Reading a Nanobody Interface on a Carrier Domain, One Mutant at a Time

The target is a carrier domain-containing protein from Gammaproteobacteria, and the sequence shown may be one domain of it. Carrier domains ferry chemical intermediates on a flexible arm attached to a conserved serine. The binder is a nanobody, a single antibody domain that meets its target mainly through three loops, CDR1, CDR2 and CDR3.

Target sequence: MVTSIEQTLLDMLRKHINDGRMLAVDTDFVSGLGLESIQVMEFIMEVEEQFDIAIDLDTLSNVRSVDGLAAVVAKATGGVS
Starting binder sequence: QVQLQESGGGLEQAGDSLRLSCAASGLTLSNNSMGWFRQAPGKEREFVAYIITPFDFIYYTNSVKGRFTISRDNAKNTVYLQMNSLKPEDTAVYYCARIVRLRGLESEGPADYWGQGTQVTVSS

Structure prediction before any mutation:
């Protein structure tokens, strides 16, 4: 089941990946989606702007996919979608 | 206890090259994001370059892009700033710092530990 935050992140990610493939919340940004490090960082910065949050880099070191990023966003926003 | 020590500053001529070093103790650079800032006389401290872990993303301010290169040597626990094609406008005290978040990177806000600085002076 995809959360509201996960769906928002998937919608934002589709703007960067427009080749028609299915996007899953658990697909690794780099090894699964083929994103370069700069693309991942730019996406995360866009997410921070969207939700008006600042994520510690230590926290980001464990983020590999949309579901992990959504959990961080949920904690930072108190779960507001 | 985190300590950062810059070295390698000096007096150079325009067009010369110089490499700055920032040795760290109390933290492991392979697990941390680092940056270089500089402060010219009478001006606010400005960001110069970042190296962001875990993505190995590197970001430069526009005025140094193509001329400066940030890198690190994890075995020596040291971050470097290679400065090529120096200009008088590069004259400043250069600081290294640990970076703890992405948001606000073009300000001092993301930095939580600072070195004491090393002077770079470029004459025309």
């Amino acid at each position: 089941m995809v959360t509201s935050i996960e769906q928002t992140l998937l919608d934002m990610l589709r703007k960067h990946i427009n080749d028609g493939r299915m996007l899953a919340v658990d697909t690794d940004f780099v090894s699964g989606l083929g994103l370069e490090s700069i693309q991942v960082m730019e996406f995360i910065m866009e997410v921070e702007e969207q939700f008006d949050i600042a994520i510690d880099l230590d926290t980001l070191s464990n983020v590999r996919s949309v579901d992990g990023l959504a959990a961080v966003v949920a904690k930072a926003t108190g779960g507001v979608s | 206890q985190v300590q950062l020590q810059e070295s390698g500053g000096g007096l150079e001529q325009a067009g010369d090259s110089l490499r700055l070093s920032c040795a760290a103790s109390g933290l492991t650079l392979s697990n941390n994001s680092m940056g270089w800032f500089r402060q010219a006389p009478g001006k606010e401290r400005e960001f110069v370059a970042y190296i962001i872990t875990p993505f190995d993303f590197i970001y430069y301010t526009n005025s140094v892009k193509g001329r400066f290169t940030i890198s690190r040597d994890n075995a020596k626990n040291t971050v470097y700033l290679q400065m090529n094609s120096l200009k008088p406008e590069d004259t400043a005290v250069y600081y290294c710092a640990r970076i703890v978040r992405l948001r606000g990177l073009e300000s001092e806000g993301p930095a939580d530990y600072w070195g004491q600085g090393t002077q770079v002076t470029v004459s025309s």

Residues are numbered sequentially along each chain, not by an antibody scheme. Structures and outcomes alike are computed: each verdict is a model's reading of the interface, not a laboratory measurement.

The site combines helices and loops of the target. Its center is greasy, with Met41, Ile44, Met45, Leu57 and Leu60, and acidic residues such as Asp52 lie around it. In the starting design, binder Ile52, Pro54, Phe55 and Phe57 approach from CDR2, while binder Ile99, Val100, Leu102 and Arg103 approach from CDR3. Val100 pairs with target Leu57, backbone to backbone. Each mutant below is compared with the incumbent, the best design so far, and replaces it only if predicted to bind better.

Mutant 1. The replacements are p.Leu102Ile/p.Arg103Tyr, both in CDR3. Leu102 lies against target Met41, Ile44, Met45, Leu57 and Leu60. Arg103 forms a salt bridge with Asp52, hydrogen-bonds through its side chain to the backbone of Ile53 and rests on Ala54. Evaluated against the starting design, this binder is predicted to bind more weakly than the incumbent, which stays. The model settles on no position for either new side chain. One plausible reason is that tyrosine has no positive charge to offer Asp52.

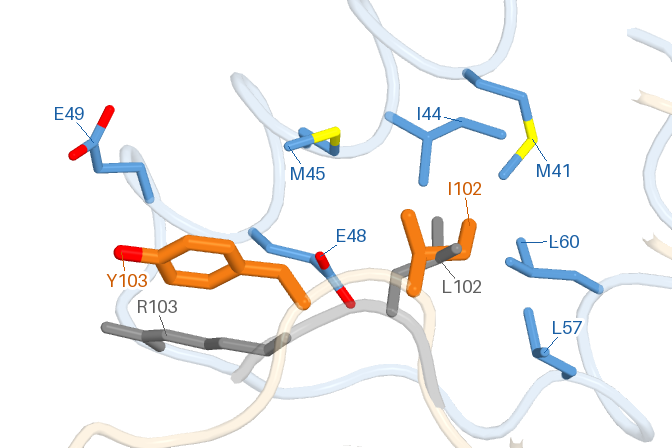
Binder replacements p.Leu102Ile/p.Arg103Tyr near target Met41, Met45, Glu48 and Leu57, with the old side chains gray, the new ones orange and the target's residues blue. Only one of the repeated predictions is pictured each time, with dashes for its possible hydrogen bonds; the discussion ignores those that don't recur across predictions.

Mutant 2. The replacements are p.Ile52Met/p.Phe55Leu, both in CDR2. Ile52 touches target Met41 and Leu57. Phe55 lies against Val40 and Ile44, and its backbone hydrogen-bonds to Ser37. For this variant, binding to the target probably deteriorates, and the incumbent stays. Neither new side chain is placed with confidence, so the contacts offer no direct explanation. Leucine lacks the aromatic ring of phenylalanine, which may matter here.

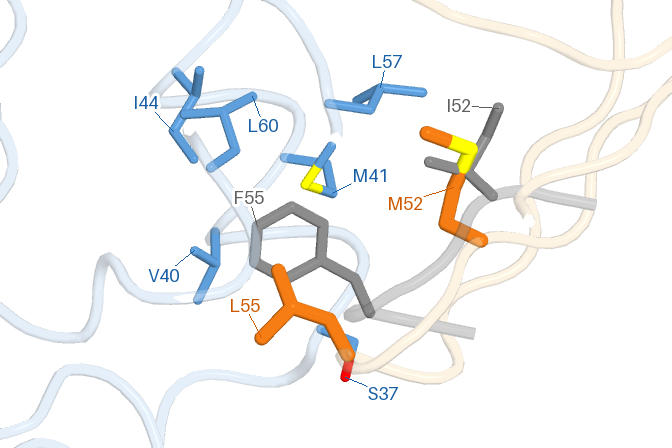
Binder replacements p.Ile52Met/p.Phe55Leu near target Ser37, Val40, Met41 and Leu57.

Mutant 3. The replacements are p.Asn32Arg in CDR1 and p.Ile99Ala in CDR3. Asn32 has no steady contact with the target, while Ile99 rests on Leu57. Binding call for p.Asn32Arg/p.Ile99Ala: improved relative to the incumbent, as predicted. Both replacements are carried forward. Arg32 now forms a salt bridge with target Asp58, and Ala99 only skims Leu57. Nearby, binder Arg98 also bridges to Asp58, Ser33 reaches Leu57 and Phe55 reaches Val30, though Leu102 loses Leu60. The new pairing of opposite charges is a likely contributor, but the two replacements are not separated.

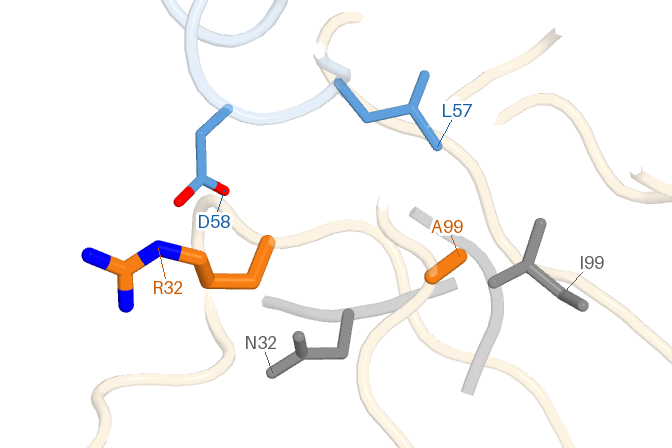
Binder replacements p.Asn32Arg/p.Ile99Ala near target Leu57 and Asp58.

Mutant 4. The replacements are p.Arg32Asn/p.Phe55Tyr. Arg32 holds its salt bridge with Asp58, and Phe55 now lies against target Phe29, Val30, Ser37, Val40 and Arg64. Tried on the new incumbent, the pair makes binding drop sharply, per model, so Arg32 and Phe55 remain. The new side chains have no reliable placement. Neutral asparagine cannot form a salt bridge with Asp58, which may explain part of the loss; the share due to tyrosine is unknown.

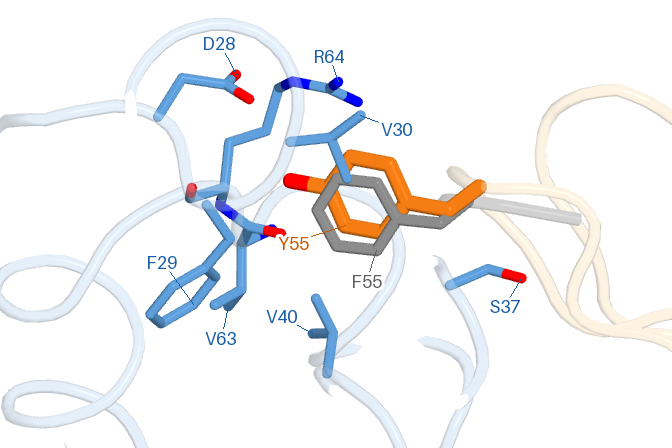
Binder replacement p.Phe55Tyr, laid onto the earlier design's pose, near target Phe29, Val30, Ser37, Val40 and Arg64.

Mutant 5. The replacements are p.Ala99His/p.Val100Leu, adjacent in CDR3. Ala99 only skims target Leu57, whereas Val100 pairs with Leu57 through a backbone-to-backbone hydrogen bond. What this mutant does, basically, is reduce predicted binding by a large margin, and the incumbent stays. The model cannot say where either new side chain sits. Both are bulkier than the ones they replace, so crowding near Leu57 is a reasonable guess.

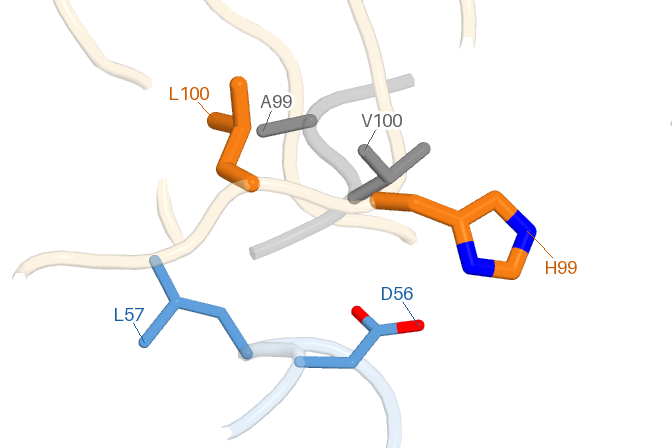
Binder replacements p.Ala99His/p.Val100Leu near target Asp56 and Leu57.

Mutant 6. The replacements are p.Asn31Ala in CDR1 and p.Arg101Ser in CDR3. Both old residues sit at the margin of the contact: Asn31 grazes target Ser61 and Asn62, and Arg101 grazes Ala54, Ile55 and Leu57. The p.Asn31Ala/p.Arg101Ser variant shows far poorer predicted binding, and the incumbent stays. Neither serine nor alanine receives a dependable position. Such slight contacts do not account for so large a fall, and its cause stays open.

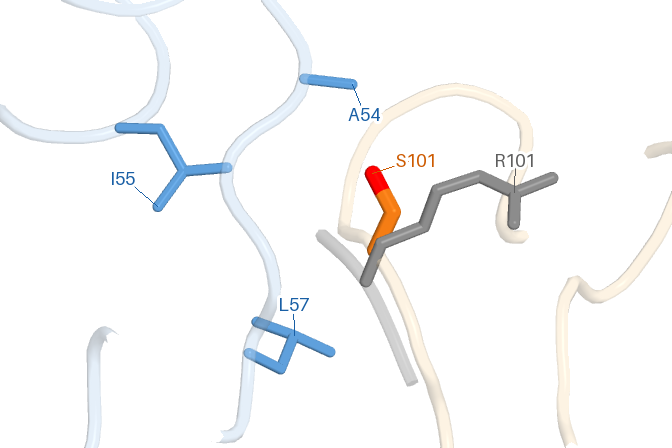
Binder replacement p.Arg101Ser near target Ala54, Ile55 and Leu57.

Mutant 7. The replacements are p.Phe55Met/p.Arg103Leu. Phe55 lies against target Phe29, Val30, Ser37, Val40 and Arg64, and Arg103 bridges to Asp52 and rests on Ala54. Evaluated against the incumbent, this binder is predicted to bind much more weakly, so neither replacement is kept. No trustworthy contacts emerge for the new residues. Methionine is greasy but has no aromatic ring, a possible handicap at position 55, while leucine removes the charge at 103; the mutant cannot apportion the blame.

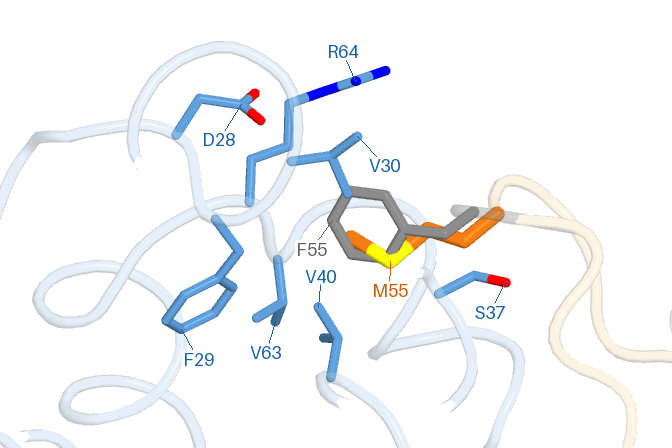
Binder replacement p.Phe55Met near target Phe29, Val30, Ser37, Val40 and Arg64.

Mutant 8. The replacements are p.Ser33Gly in CDR1 and p.Arg101Thr in CDR3. Ser33 rests on target Leu57, and Arg101 lightly brushes Ala54, Ile55 and Leu57. For this variant, binding to the target probably deteriorates, and by a wide margin; the incumbent stays. The modelled positions of glycine and threonine are too uncertain to interpret. Glycine has no side chain with which to touch Leu57, but that small loss hardly seems enough to explain the result.

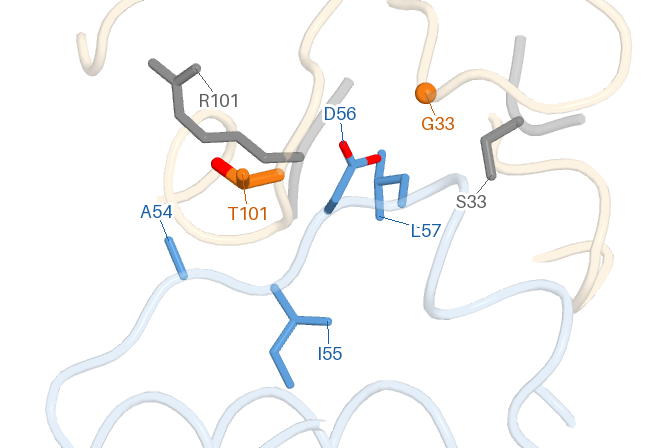
Binder replacements p.Ser33Gly/p.Arg101Thr near target Ala54, Ile55, Asp56 and Leu57.

Mutant 9. The replacements are p.Asn31Glu/p.Arg103Lys. Asn31 touches target Ser61 and Asn62 only slightly, while Arg103 bridges to Asp52 and rests on Ala54. Binding call for p.Asn31Glu/p.Arg103Lys: much weakened relative to the incumbent, as predicted, so the incumbent stays. Neither new side chain is confidently located. Lysine keeps the positive charge of arginine, so a simple loss of charge at 103 cannot be the reason. The contacts leave the result unexplained.

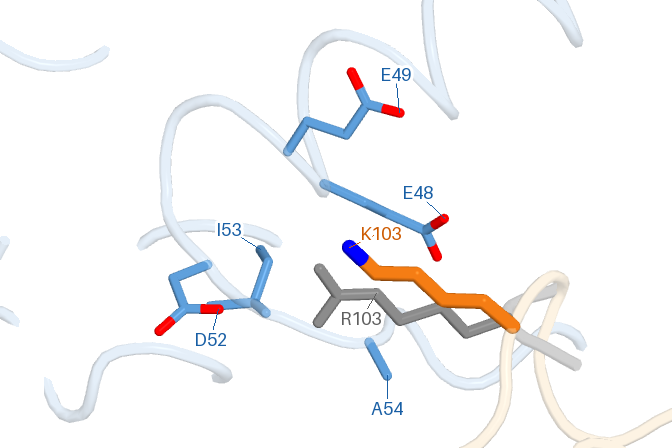
Binder replacement p.Arg103Lys near target Glu48, Glu49, Asp52 and Ala54.

Mutant 10. The replacements are p.Pro54Leu in CDR2 and p.Leu102Phe in CDR3. Pro54 rests on target Ser61, and Leu102 lies against Met41, Ile44, Met45 and Glu48. Tried together, they make binding drop, per model, and the incumbent stays. Here the new side chains are placed. Leu54 reaches Met41, Leu60 and Ser61; Phe102 touches Met41, Met45, Glu48 and Leu57 but gives up Ile44. Binder Ser33 gains hydrogen bonds to Asp58, while Ile52 loses Met41 and Phe55 loses Arg64. The larger ring at 102 may fit less well, though this mixed exchange does not settle the matter.

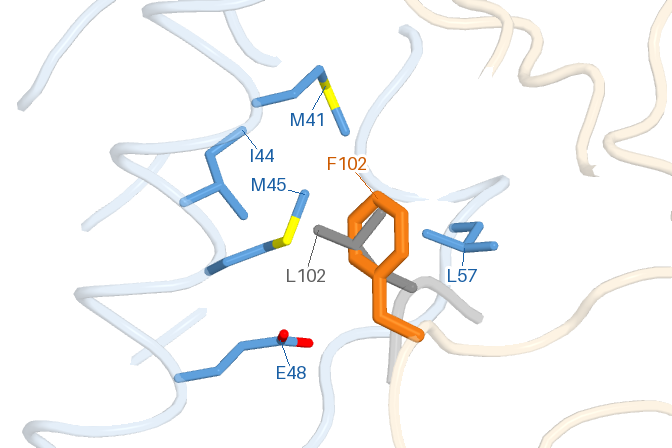
Binder replacement p.Leu102Phe near target Met41, Ile44, Met45, Glu48 and Leu57.

Mutant 11. The replacements are p.Asn31Arg/p.Leu102Tyr. Asn31 skims target Ser61 and Asn62; Leu102 lies against Met41, Ile44, Met45 and Glu48. What this mutant does, basically, is reduce predicted binding severely, and the incumbent stays. The model commits to no location for arginine or tyrosine. Tyrosine brings a polar hydroxyl to a mostly greasy patch, a possible reason for part of the loss.

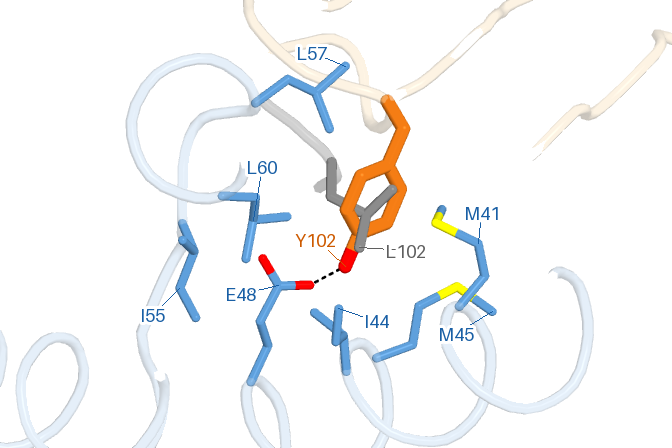
Binder replacement p.Leu102Tyr near target Met41, Ile44, Met45, Glu48 and Leu57.

Mutant 12. The replacements are p.Pro54Ala in CDR2 and p.Arg98Leu in CDR3. Pro54 rests on target Ser61, and Arg98 forms a salt bridge with Asp58. The p.Pro54Ala/p.Arg98Leu variant shows poorer predicted binding, and the incumbent stays. Ala54 merely brushes Leu57, and Leu98 finds no steady partner. Elsewhere, binder Phe55 gains Ile44 but loses Val30 and Arg64, Ile52 loses Met41, and Arg103 gains Glu48. Uncharged leucine cannot replace the salt bridge to Asp58, a likely part of the cost.

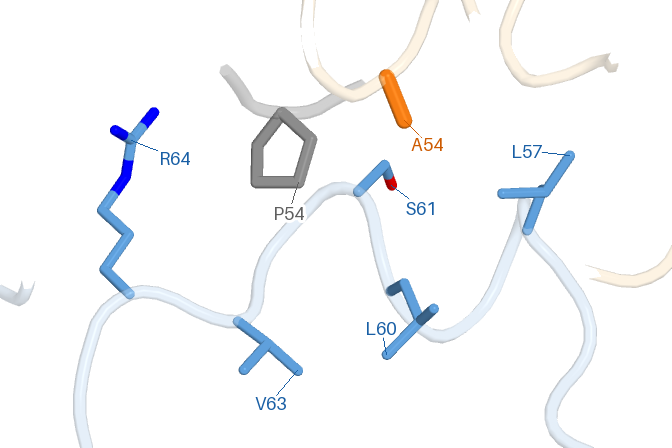
Binder replacement p.Pro54Ala near target Leu57, Leu60, Ser61 and Arg64.

Mutant 13. The replacements are p.Phe55Tyr/p.Val100Met. Phe55 lies against target Phe29, Val30, Ser37, Val40 and Arg64, and Val100 keeps its backbone pairing with Leu57. Evaluated against the incumbent, this binder is predicted to bind far more weakly, so both old residues stay. Neither replacement has a clear modelled pose. Tyrosine preserves the ring but adds a hydroxyl beside largely nonpolar neighbors, which may be unfavorable; methionine's share cannot be separated.

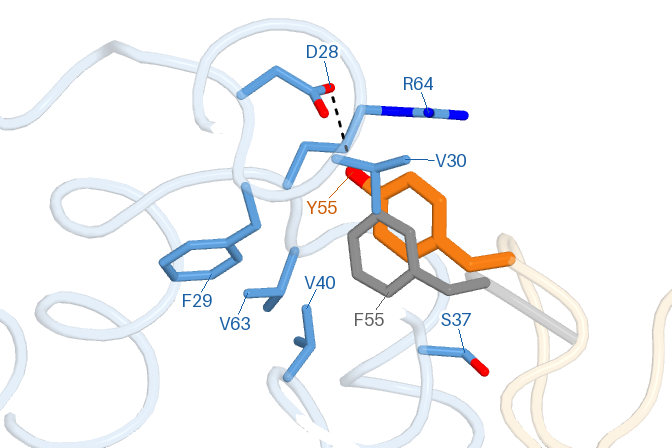
Binder replacement p.Phe55Tyr near target Phe29, Val30, Ser37, Val40 and Arg64.

Mutant 14. The replacements are p.Ile52Phe in CDR2 and p.Ala111Tyr in CDR3. Ile52 touches target Met41 and Leu57, while Ala111 has no steady contact. For this variant, binding to the target probably improves, and by a large margin. Both replacements join Arg32 and Ala99 in the new incumbent. Phe52 rests on Met41 alone, and Tyr111 still has no steady contact. Around them, binder Arg32 gains a hydrogen bond to Ser61, Pro54 gains Ile44 and Phe55 gains Asp28, while Ser33 loses its firm hold on Leu57 and Arg103 leaves Ala54. A large aromatic side chain may suit Met41, but the contacts do not fully explain the gain, and Tyr111 could contribute indirectly.

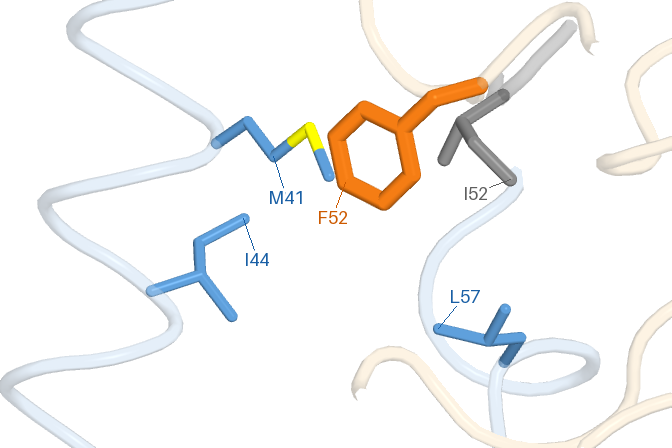
Binder replacement p.Ile52Phe near target Met41, Ile44 and Leu57.

Mutant 15. The replacements are p.Ser33Thr in CDR1 and p.Phe57Met in CDR2. Ser33 now only grazes target Leu57, and Phe57 lies against Ser37, Ile38 and Met41. Binding call for p.Ser33Thr/p.Phe57Met: weakened relative to the incumbent, as predicted, so the incumbent stays. Thr33 rests more firmly on Leu57, but Met57 keeps Ser37 and Ile38 while losing Met41. Binder Phe55 gains a backbone hydrogen bond to Ser37, and Pro54 loses Ile44 and Leu60. Losing the broad aromatic face at 57 may outweigh the gains.

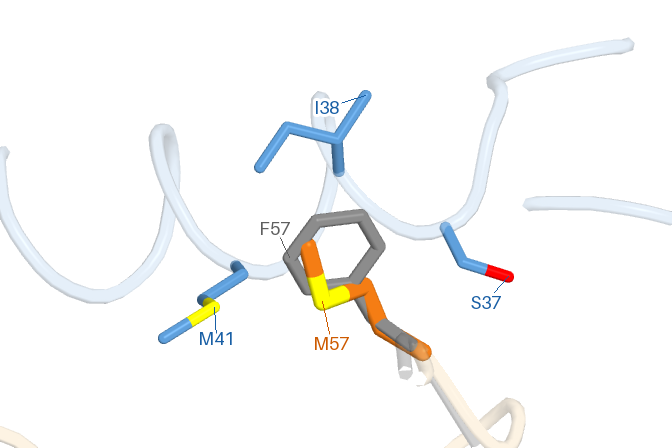
Binder replacement p.Phe57Met near target Ser37, Ile38 and Met41.

Mutant 16. The replacements are p.Pro54Leu/p.Phe55Leu, adjacent in CDR2. Pro54 touches target Ile44 and Leu60; Phe55 lies against Asp28, Phe29, Val30, Ser37, Val40 and Arg64. Tried on the incumbent, the pair makes binding drop steeply, per model, and is not kept. Neither leucine is positioned with any certainty. Leucine is smaller than phenylalanine and may cover the surface around position 55 less completely.

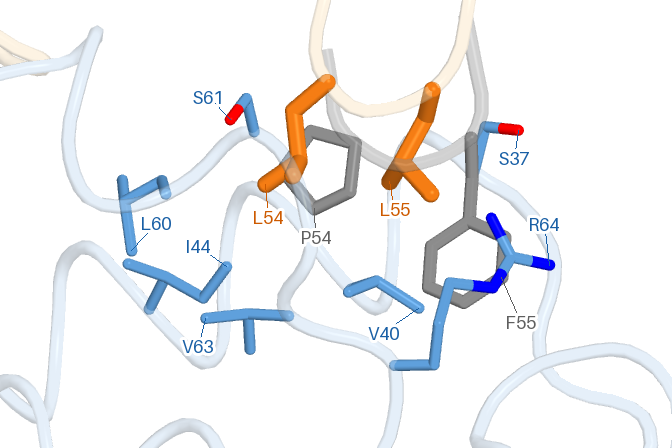
Binder replacements p.Pro54Leu/p.Phe55Leu near target Ser37, Val40, Ile44, Leu60 and Arg64.

Mutant 17. The replacements are p.Phe52His in CDR2 and p.Leu102Ile in CDR3. Phe52 rests on target Met41, and Leu102 lies against Met41, Ile44, Met45 and Glu48. What this mutant does, basically, is reduce predicted binding greatly, and the incumbent stays. The poses of both new side chains remain unresolved. Histidine is more polar than phenylalanine and probably a poorer match for Met41, though isoleucine may share the blame.

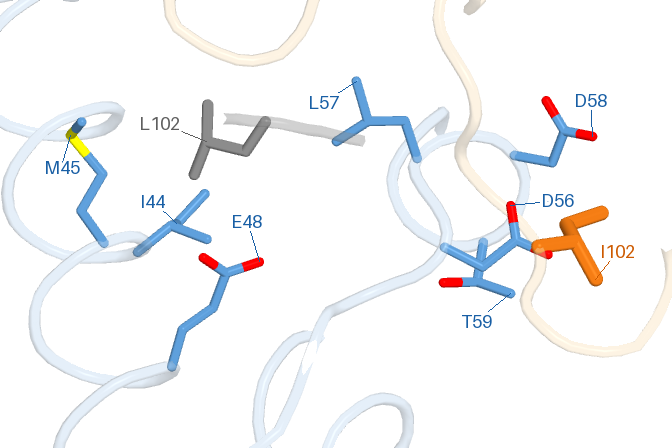
Binder replacement p.Leu102Ile, laid onto the earlier design's pose, near target Ile44, Met45, Glu48 and Leu57.

Mutant 18. The replacements are p.Phe57Ile in CDR2 and p.Leu102Lys in CDR3. Phe57 lies against target Ser37, Ile38 and Met41; Leu102 lies against Met41, Ile44, Met45 and Glu48. The p.Phe57Ile/p.Leu102Lys variant shows far poorer predicted binding, and the incumbent stays. The model gives no firm account of where the new residues go. Lysine places a charge where leucine met mostly greasy side chains, a plausible penalty even with Glu48 nearby.

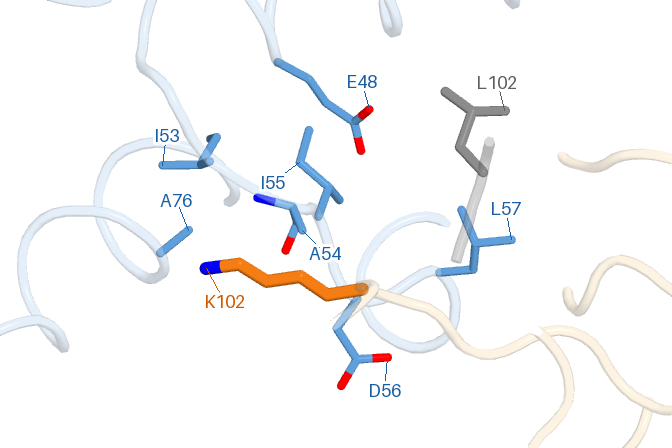
Binder replacement p.Leu102Lys, laid onto the earlier design's pose, near target Glu48, Ala54, Ile55 and Leu57.

Mutant 19. The replacements are p.Tyr50Ser in CDR2 and p.Arg103Gly in CDR3. Tyr50 brushes target Met41. In this incumbent, Arg103 forms salt bridges with Glu48 and Glu49, rests on Met45 and hydrogen-bonds through its side chain to that residue's backbone. Evaluated against the incumbent, this binder is predicted to bind much more weakly, and the incumbent stays. No sure contacts replace the old ones. Glycine has no side chain with which to form salt bridges, a likely reason for much of the loss.

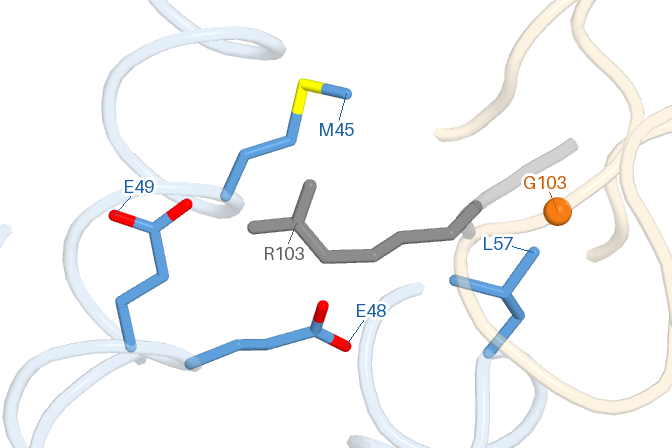
Binder replacement p.Arg103Gly, laid onto the earlier design's pose, near target Met45, Glu48, Glu49 and Leu57.

The best design overall is therefore the incumbent set by Mutant 14, carrying p.Asn32Arg/p.Ile52Phe/p.Ile99Ala/p.Ala111Tyr. It is predicted to bind far better than the starting design, with moderate confidence in its modelled interface.

Final binder sequence: QVQLQESGGGLEQAGDSLRLSCAASGLTLSNRSMGWFRQAPGKEREFVAYIFTPFDFIYYTNSVKGRFTISRDNAKNTVYLQMNSLKPEDTAVYYCARAVRLRGLESEGPYDYWGQGTQVTVSS

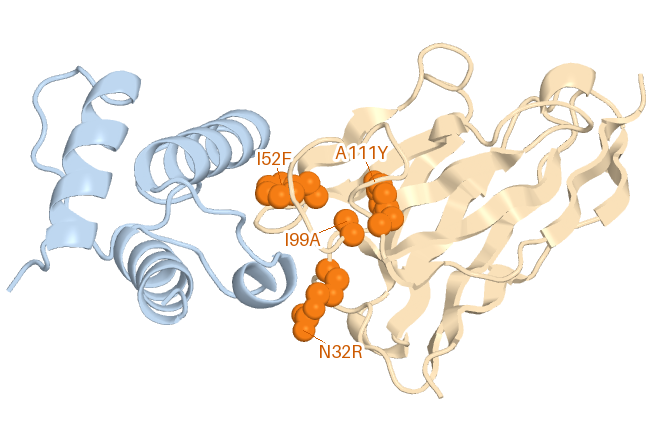
The whole final complex, with the target pale blue, the binder pale orange and the side chains that differ from the start shown as orange spheres.

What this target wants from a binder

The predictions favor a greasy, aromatic CDR2 flanked by positive charge. At binder position 55, phenylalanine suits the surface around Phe29, Val30 and Val40; tyrosine, leucine and methionine all accompany losses. Position 57 also favors phenylalanine, over methionine and isoleucine. At 52, phenylalanine appears in the strongest design, while methionine and histidine appear in weaker mutants. Proline is the best choice seen at 54.

In CDR3, position 102 favors leucine against Met41, Ile44 and Met45: isoleucine, phenylalanine, tyrosine and lysine all come with weaker predictions. Val100 is best left alone, since its backbone meets Leu57 and larger side chains there coincide with large losses.

The acidic residues call for arginine. Positions 32 and 98 can both pair with Asp58, and position 103 can reach Asp52 or, in the final design, Glu48 and Glu49. Lysine at 103 did not serve in the one combination tried, so positive charge alone may not suffice.

Avoid polar or charged side chains in the greasy center, and avoid neutral ones opposite the acids. Treat binder positions 31, 33, 50 and 101 cautiously too: their contacts are slight, yet every mutant that alters them is predicted to be weaker. Because all the replacements came in pairs, these lessons are preferences supported by patterns, not proof of what any single residue does.